The target is an ASCH domain-containing protein from Bacteria: MSNKLYLANKFFHAICTGITVNTIRRGTRHIELGVDIIEPTQRTEKRGETAFVTRDNLKVDITHICYKKFHQLTLDDLVANGRPTTPQNFEADKAAFLAEMQEFYPDMTEEDDLTVIYFSYIEGGGLLPENQKSGGRDDA
The starting binder is a 66-residue minibinder: QLYYPRISESQQEFNHRFFRLISYSGGKEIDDEVIARQRDEAARLFGEEFARNFVPIVRAFLEALR
Everything below, structures and changes in binding alike, is a computed prediction, not a laboratory measurement.

The first mutant carries two mutations, I7V in the loop ahead of the binder's first helix and F19Q within that helix. Together they are predicted to be harmful, so the starting sequence remains the parent sequence. In the parent, I7 rests against C16 and T17 of the target, while F19 covers the target's G18 and I19. The model doesn't place either new side chain with confidence, so their new contacts can't be read. A likely factor is that glutamine puts a polar group where a greasy ring had covered I19, but I7V came along with it and the two effects can't be separated.

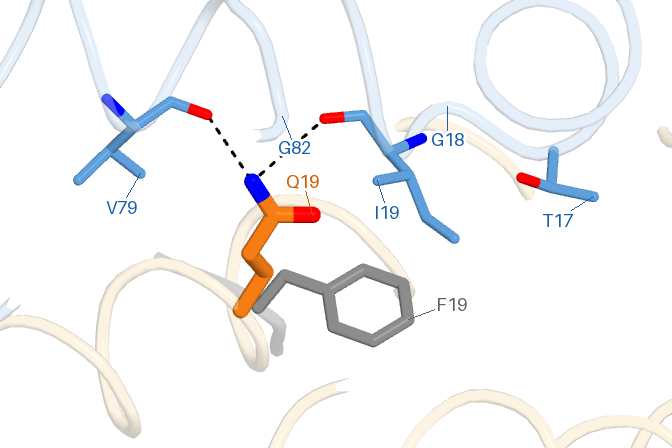
Close-up of F19Q, with the old side chain in gray, the new one in orange and target residues T17, G18, I19, V79 and G82 in blue. Here and below, any dashes link polar atoms that lie close in one sampled model; only those that persist from model to model count as bonds in the text.

Next comes E9R, near the start of helix 1. This mutation is computed to be favorable, and it is carried forward into the parent sequence. The original E9 makes only slight contact with the target's S120 and Y121. R9 lies more firmly against S120, and nearby in the binder R6 now forms a salt bridge with the target's E123. The probable reason is charge: this edge of the target has acidic residues, D61 and E123, and the mutation swaps a negative side chain for a positive one.

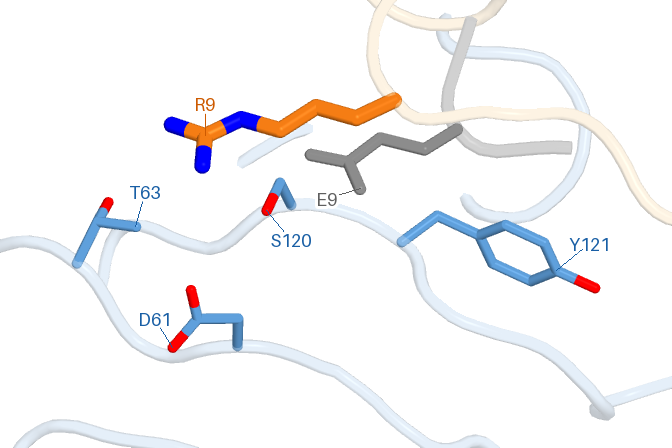
Close-up of E9R, with target residues D61, T63, S120 and Y121.

Y4S changes a loop residue of the binder, and predicted binding is weaker for it. The parent sequence stays as it was. Y4 sits against the target's H13 and C16. S4 still reaches C16, touches G126, and its side chain hydrogen-bonds to the backbone of G125. I7 regains contact with C16 and T17, and Q12 with V21, but the R6 salt bridge to E123 disappears, as does the contact between the binder's R20 and V79. Serine is far smaller than tyrosine, so the loss of a broad aromatic surface probably outweighs the new hydrogen bond.

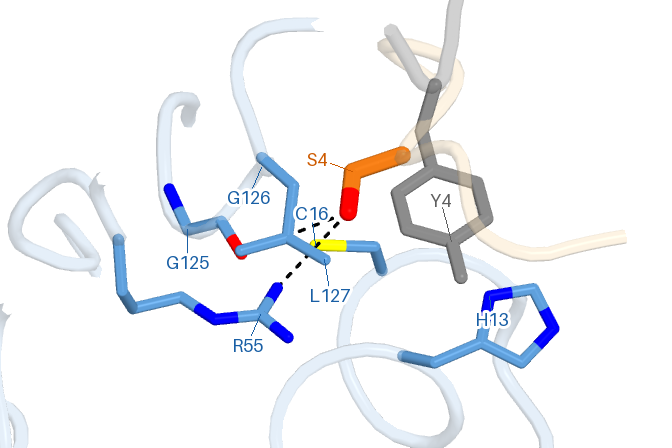
Close-up of Y4S, with target residues H13, C16, R55, G125, G126 and L127.

The following mutant pairs Y24N, toward the end of helix 1, with I57L on helix 3. The pair is predicted to be very harmful, and it is not kept. Y24 lies on the target's L75 and hydrogen-bonds to D76; I57 fits against T17 and I19. Neither replacement can be located reliably in the model. Asparagine is much smaller than tyrosine and has no ring to cover L75, which may be part of the problem, but this mutant alone can't say how much of the damage belongs to I57L.

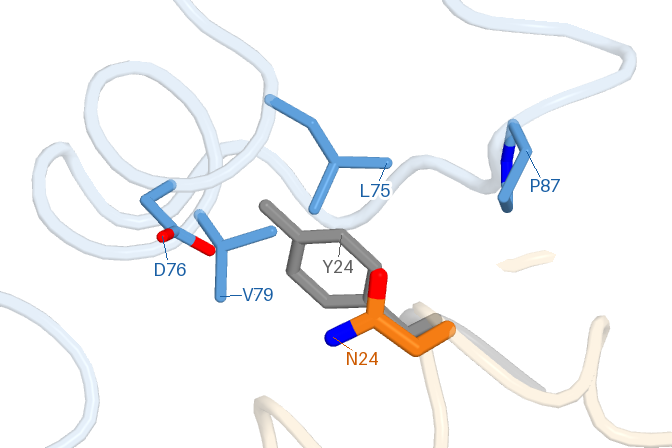
Close-up of Y24N, with target residues L75, D76, V79 and P87.

Y3V and I57S are tested together, one in the binder's opening loop and one on helix 3. Predicted binding is much weaker, and the parent sequence is unchanged. Y3 has only a faint contact with the target's L127, whereas I57 is in firm contact with T17 and I19. The modelled positions of V3 and S57 are too uncertain to interpret. Serine is small and polar, a poor substitute for isoleucine against I19, so I57S is a plausible contributor, though Y3V can't be cleared.

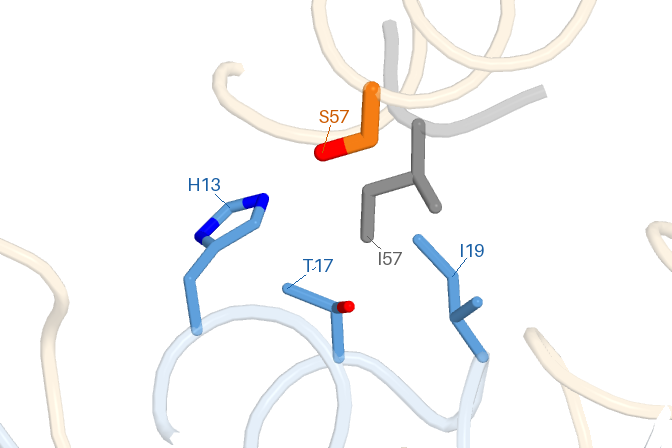
Close-up of I57S, with target residues H13, T17 and I19.

Y3F takes away only the hydroxyl of that loop tyrosine. On its own it is still computed to be unfavorable, and the parent keeps Y3. The tyrosine's slight contact with L127 is gone, and F3 settles against nothing on the target. Elsewhere, the binder's H16 picks up a contact with V79. Such small changes don't really explain the result. All that can be said is that the hydroxyl seems to matter here, for reasons the contacts don't show.

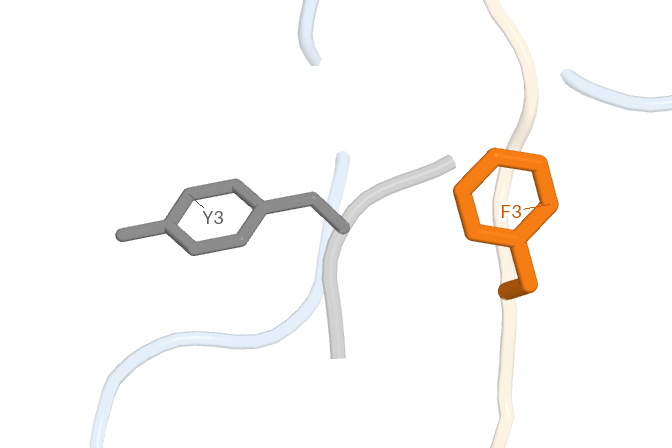
Close-up of Y3F, with the old binder laid onto the new pose and no target residue close enough to be drawn.

Two hydrophobic swaps come next, F19I on helix 1 and L65I near the end of helix 3. As a pair they are predicted to be helpful, and both join the parent sequence. F19 had covered G18 and I19 of the target; I19 of the binder keeps only the contact with the target's I19. L65 had touched P84 and T85, and I65 reaches T86 as well. Y4 gains G125, I7 regains T17 and H16 gains V79, while R6 loses its contact with E123 and I7 loses Y121. Both positions stay hydrophobic, and the slightly wider contact at 65 may help, but the credit belongs to the pair.

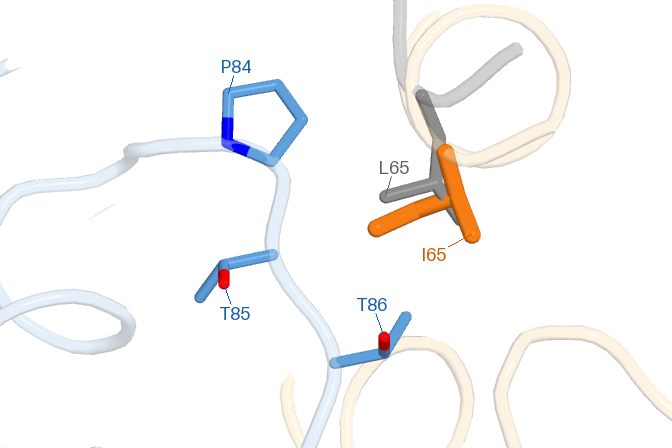
Close-up of L65I, with target residues P84, T85 and T86.

I65A trims that same helix 3 residue down to a methyl group. Predicted binding becomes much weaker, and the parent retains I65. The isoleucine's contacts with P84, T85 and T86 shrink to a light touch on P84. New contacts appear elsewhere, with Y4 hydrogen-bonding to H13 and Q12 meeting G18, yet they don't make up for it. As this is a single mutation, the inference is fairly direct: alanine is too small to cover this patch of the target.

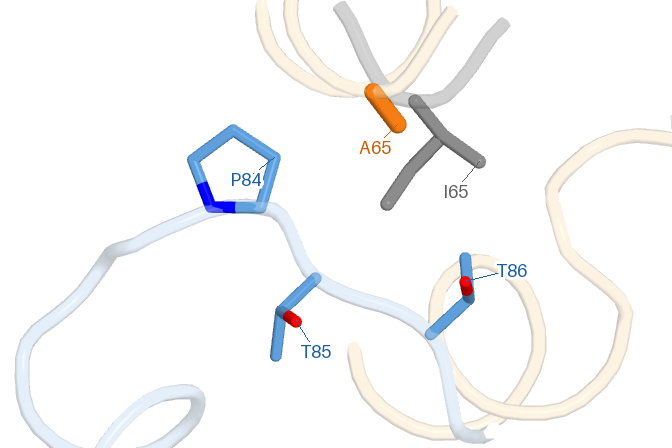
Close-up of I65A, with target residues P84, T85 and T86.

I19Q on helix 1 is combined with F61A on helix 3. The combination is computed to be unfavorable, and the parent sequence stands. Q19 still lies against the target's I19. F61, by contrast, had covered I19, R83 and P84, and A61 just grazes P84. Q12 gains G18 and Y24 gains a packing contact with D76, while S23 loses V79. The loss of the large ring at 61 is the more visible change and may be the main cause, but the glutamine at 19 could also contribute.

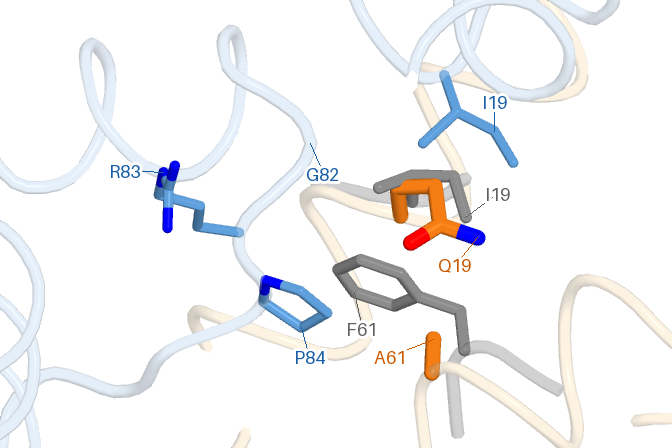
Close-up of F61A and I19Q, with target residues I19, G82, R83 and P84.

Y24N returns, this time by itself. It is predicted to be very harmful, and Y24 stays in the parent. The tyrosine's packing on L75 and its hydrogen bond to D76 give way to faint contacts with L75 and P87. The binder's I19 and F61 both lose the target's I19, S23 loses V79, and Q12 gains G18. Asparagine is probably too short to replace what tyrosine does here. So this mutation is damaging without any help from a change at 57, though that doesn't make I57L harmless.

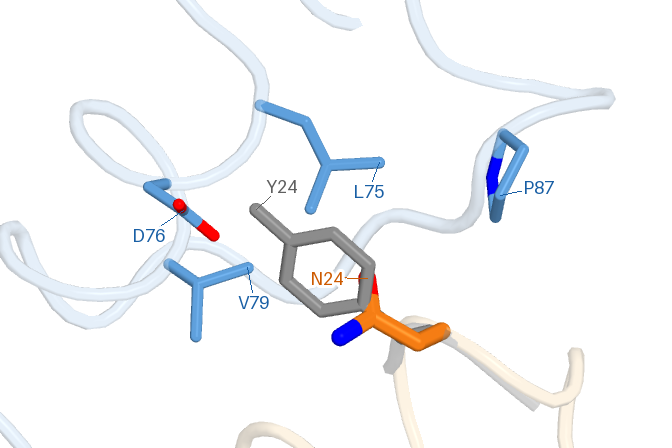
Close-up of Y24N, with target residues L75, D76, V79 and P87.

Another helix 3 pair follows, F61H with I65V. Predicted binding is much weaker, and neither mutation is kept. H61 touches the target's I19 and G82, and its side chain hydrogen-bonds to the backbone of G82, but the contacts of F61 with R83 and P84 are lost. V65 is left with slight contacts to G82 and P84 in place of I65's hold on P84, T85 and T86. H16 also loses its hydrogen bond to the backbone of G18 and its contact with V21. Both replacements offer less hydrophobic surface, which probably matters, but the shares can't be divided.

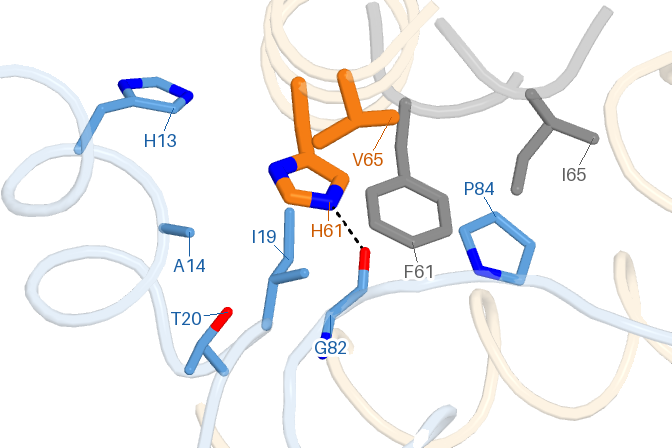
Close-up of F61H and I65V, with the old binder laid onto the new pose and target residues H13, A14, I19, T20, G82 and P84.

Q1M, at the very start of the binder, is tried with R9E, which puts the original glutamate back. The two together are computed to be strongly unfavorable, and the parent keeps Q1 and R9. Position 1 has the same faint contact with L127 before and after. At position 9, the arginine's salt bridge with D61 and hydrogen bond to S120 are lost, leaving a glutamate that only grazes S120. Placing a negative charge near D61 is the likeliest culprit, in keeping with the gain first seen from E9R, although Q1M is not ruled out.

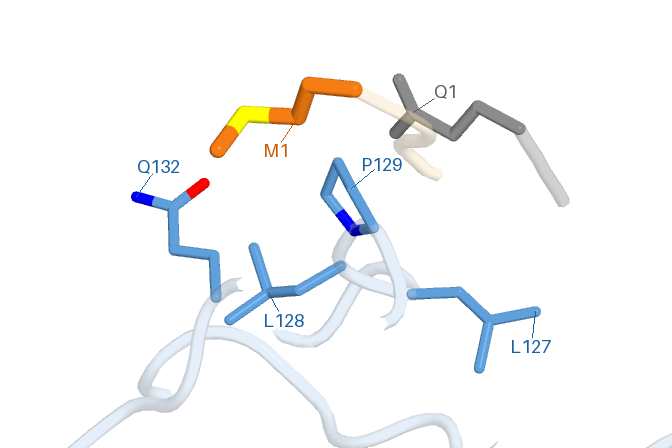
Close-up of Q1M, with the old binder laid onto the new pose and target residues L127, L128, P129 and Q132.

L2A in the opening loop is joined with F61I on helix 3. This mutant is predicted to be harmful, so the parent sequence does not change. L2 had rested on the target's L127, and A2 has no lasting contact there. I61 keeps P84 but loses I19 and R83. Y4 also lets go of G125, and S23 of V79. Both mutations reduce hydrophobic surface, a reasonable explanation for the pair that doesn't say which one matters more.

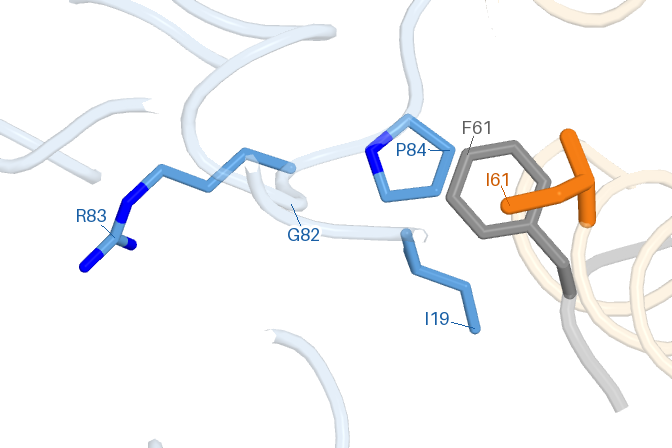
Close-up of F61I, with target residues I19, G82, R83 and P84.

L21H and Y24R both fall on helix 1. Together they are predicted to be helpful, and both enter the parent sequence. Position 21 has no lasting contact with the target before or after. R24 gives up the tyrosine's packing on L75 and forms a salt bridge with D76. In exchange, R20 loses its own salt bridge with D76, the binder's I19 loses the target's I19, and S23 loses V79; F61 gains V79 and Q12 gains G18. A positive charge facing D76 is sensible chemistry, but one salt bridge has replaced another, so the contacts don't fully account for the gain, and L21H may share in it.

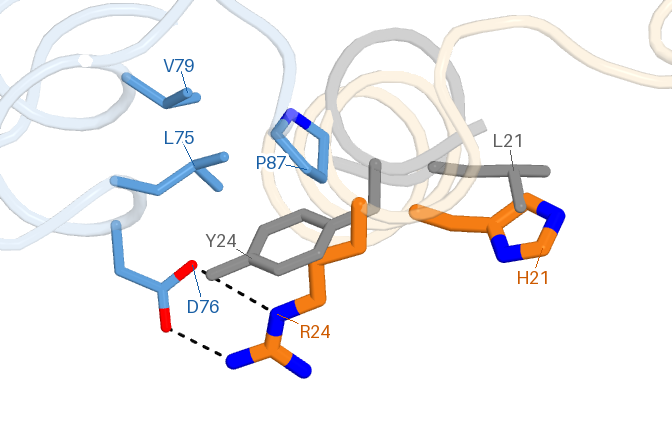
Close-up of Y24R and L21H, with target residues L75, D76, V79 and P87.

R9L tests what happens when position 9 keeps some bulk but has no charge. Predicted binding is much weaker, and R9 remains in the parent. The salt bridge with D61 vanishes, and the firm contact with S120 fades to a slight one. Since nothing else is mutated, the loss probably comes from removing the positive charge: leucine can't pair with D61.

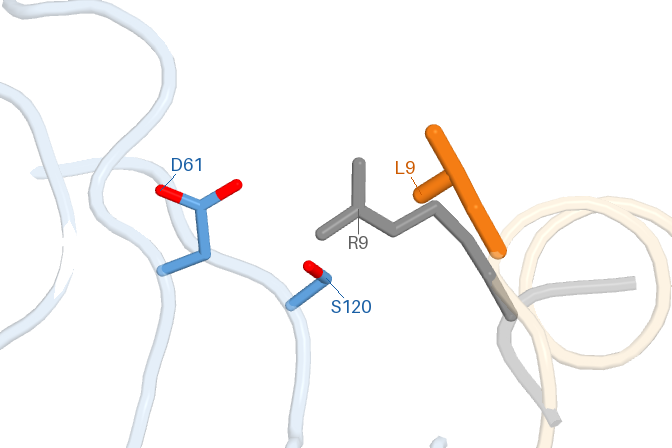
Close-up of R9L, with target residues D61 and S120.

R24H revisits the end of helix 1. It is computed to be unfavorable, and R24 is retained. H24 lies on L75 and hydrogen-bonds to D76, much as the original tyrosine did, but the arginine's salt bridge is gone and F61 loses V79. Histidine is mostly uncharged at neutral pH, so a weaker attraction to D76 is the probable reason.

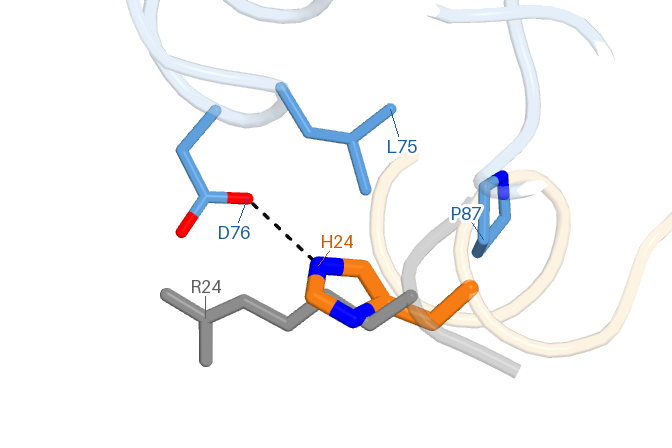
Close-up of R24H, with target residues L75, D76 and P87.

Y4M in the loop is paired with I57R on helix 3. The pair is predicted to be very harmful, and the parent sequence is left as it is. Y4 touches H13, C16, R55, G125 and G126 and hydrogen-bonds to R55; M4 keeps H13, C16 and G126 but loses the rest. R57 still lies against T17 and I19, and R6 gains a hydrogen bond to the backbone of I122. Methionine lacks the ring and hydroxyl of tyrosine, and arginine brings a charge to a spot where isoleucine had been. Either could be costly, and the pair doesn't tell them apart.

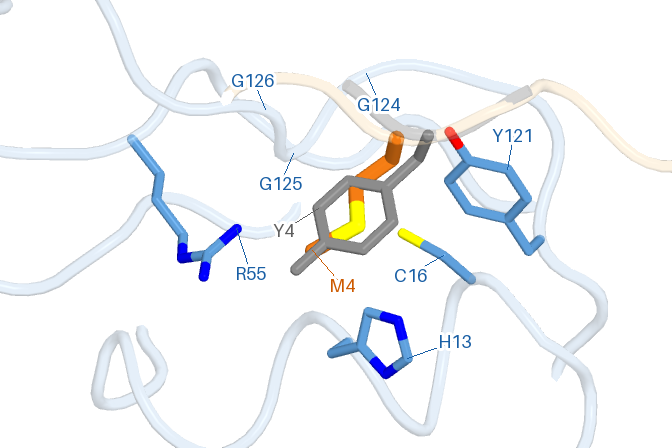
Close-up of Y4M, with target residues H13, C16, R55, Y121, G124, G125 and G126.

That leaves the parent sequence with E9R, F19I, L65I, L21H and Y24R as the best design overall, with predicted binding far stronger than that of the starting binder: QLYYPRISRSQQEFNHRFIRHISRSGGKEIDDEVIARQRDEAARLFGEEFARNFVPIVRAFLEAIR

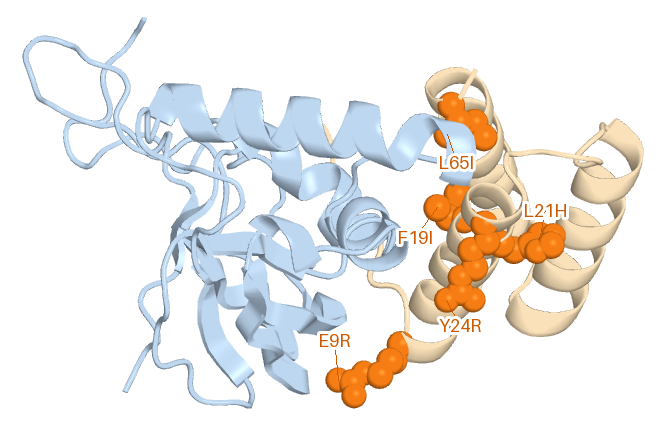
The whole final complex, with the target in pale blue, the binder in pale orange and the side chains that differ from the start as orange spheres.

So what does this target want from a binder? The clearest preference in the predictions is for positive charge facing its acidic residues. Position 9 should be arginine, which pairs with D61: gaining it helps, and leucine or glutamate there goes with a large loss, though the glutamate came with Q1M. Position 24 also favors arginine, opposite D76. Histidine is worse than arginine, and asparagine is much worse than tyrosine. The step from tyrosine to arginine was only seen together with L21H, so its own size is unknown.

The second need is hydrophobic cover from helix 3. Position 65 wants a branched, medium-sized side chain such as isoleucine against P84, T85 and T86; alanine is clearly too small, and valine did badly alongside F61H. At 61, phenylalanine beside P84 looks worth keeping, since alanine, histidine and isoleucine all appear in losing pairs, though never alone. The same caution applies to I57, next to T17 and I19: leucine, serine and arginine each come with a large loss, always with a second mutation. At 19, isoleucine is a reasonable choice and glutamine a doubtful one, again only from pairs.

In the opening loop, the predictions favor tyrosine at 4, where it meets H13, C16, R55 and the glycines at 125 and 126. Serine alone is worse, and methionine fails in company. Tyrosine at 3 also seems worth keeping, even though its contacts don't show why. I7 and L2 are best left alone, as their replacements were tried only in losing pairs.

In short, avoid acidic or uncharged side chains at 9, small ones at 65, and asparagine at 24, and don't count on a new hydrogen bond to repay lost aromatic surface at 4.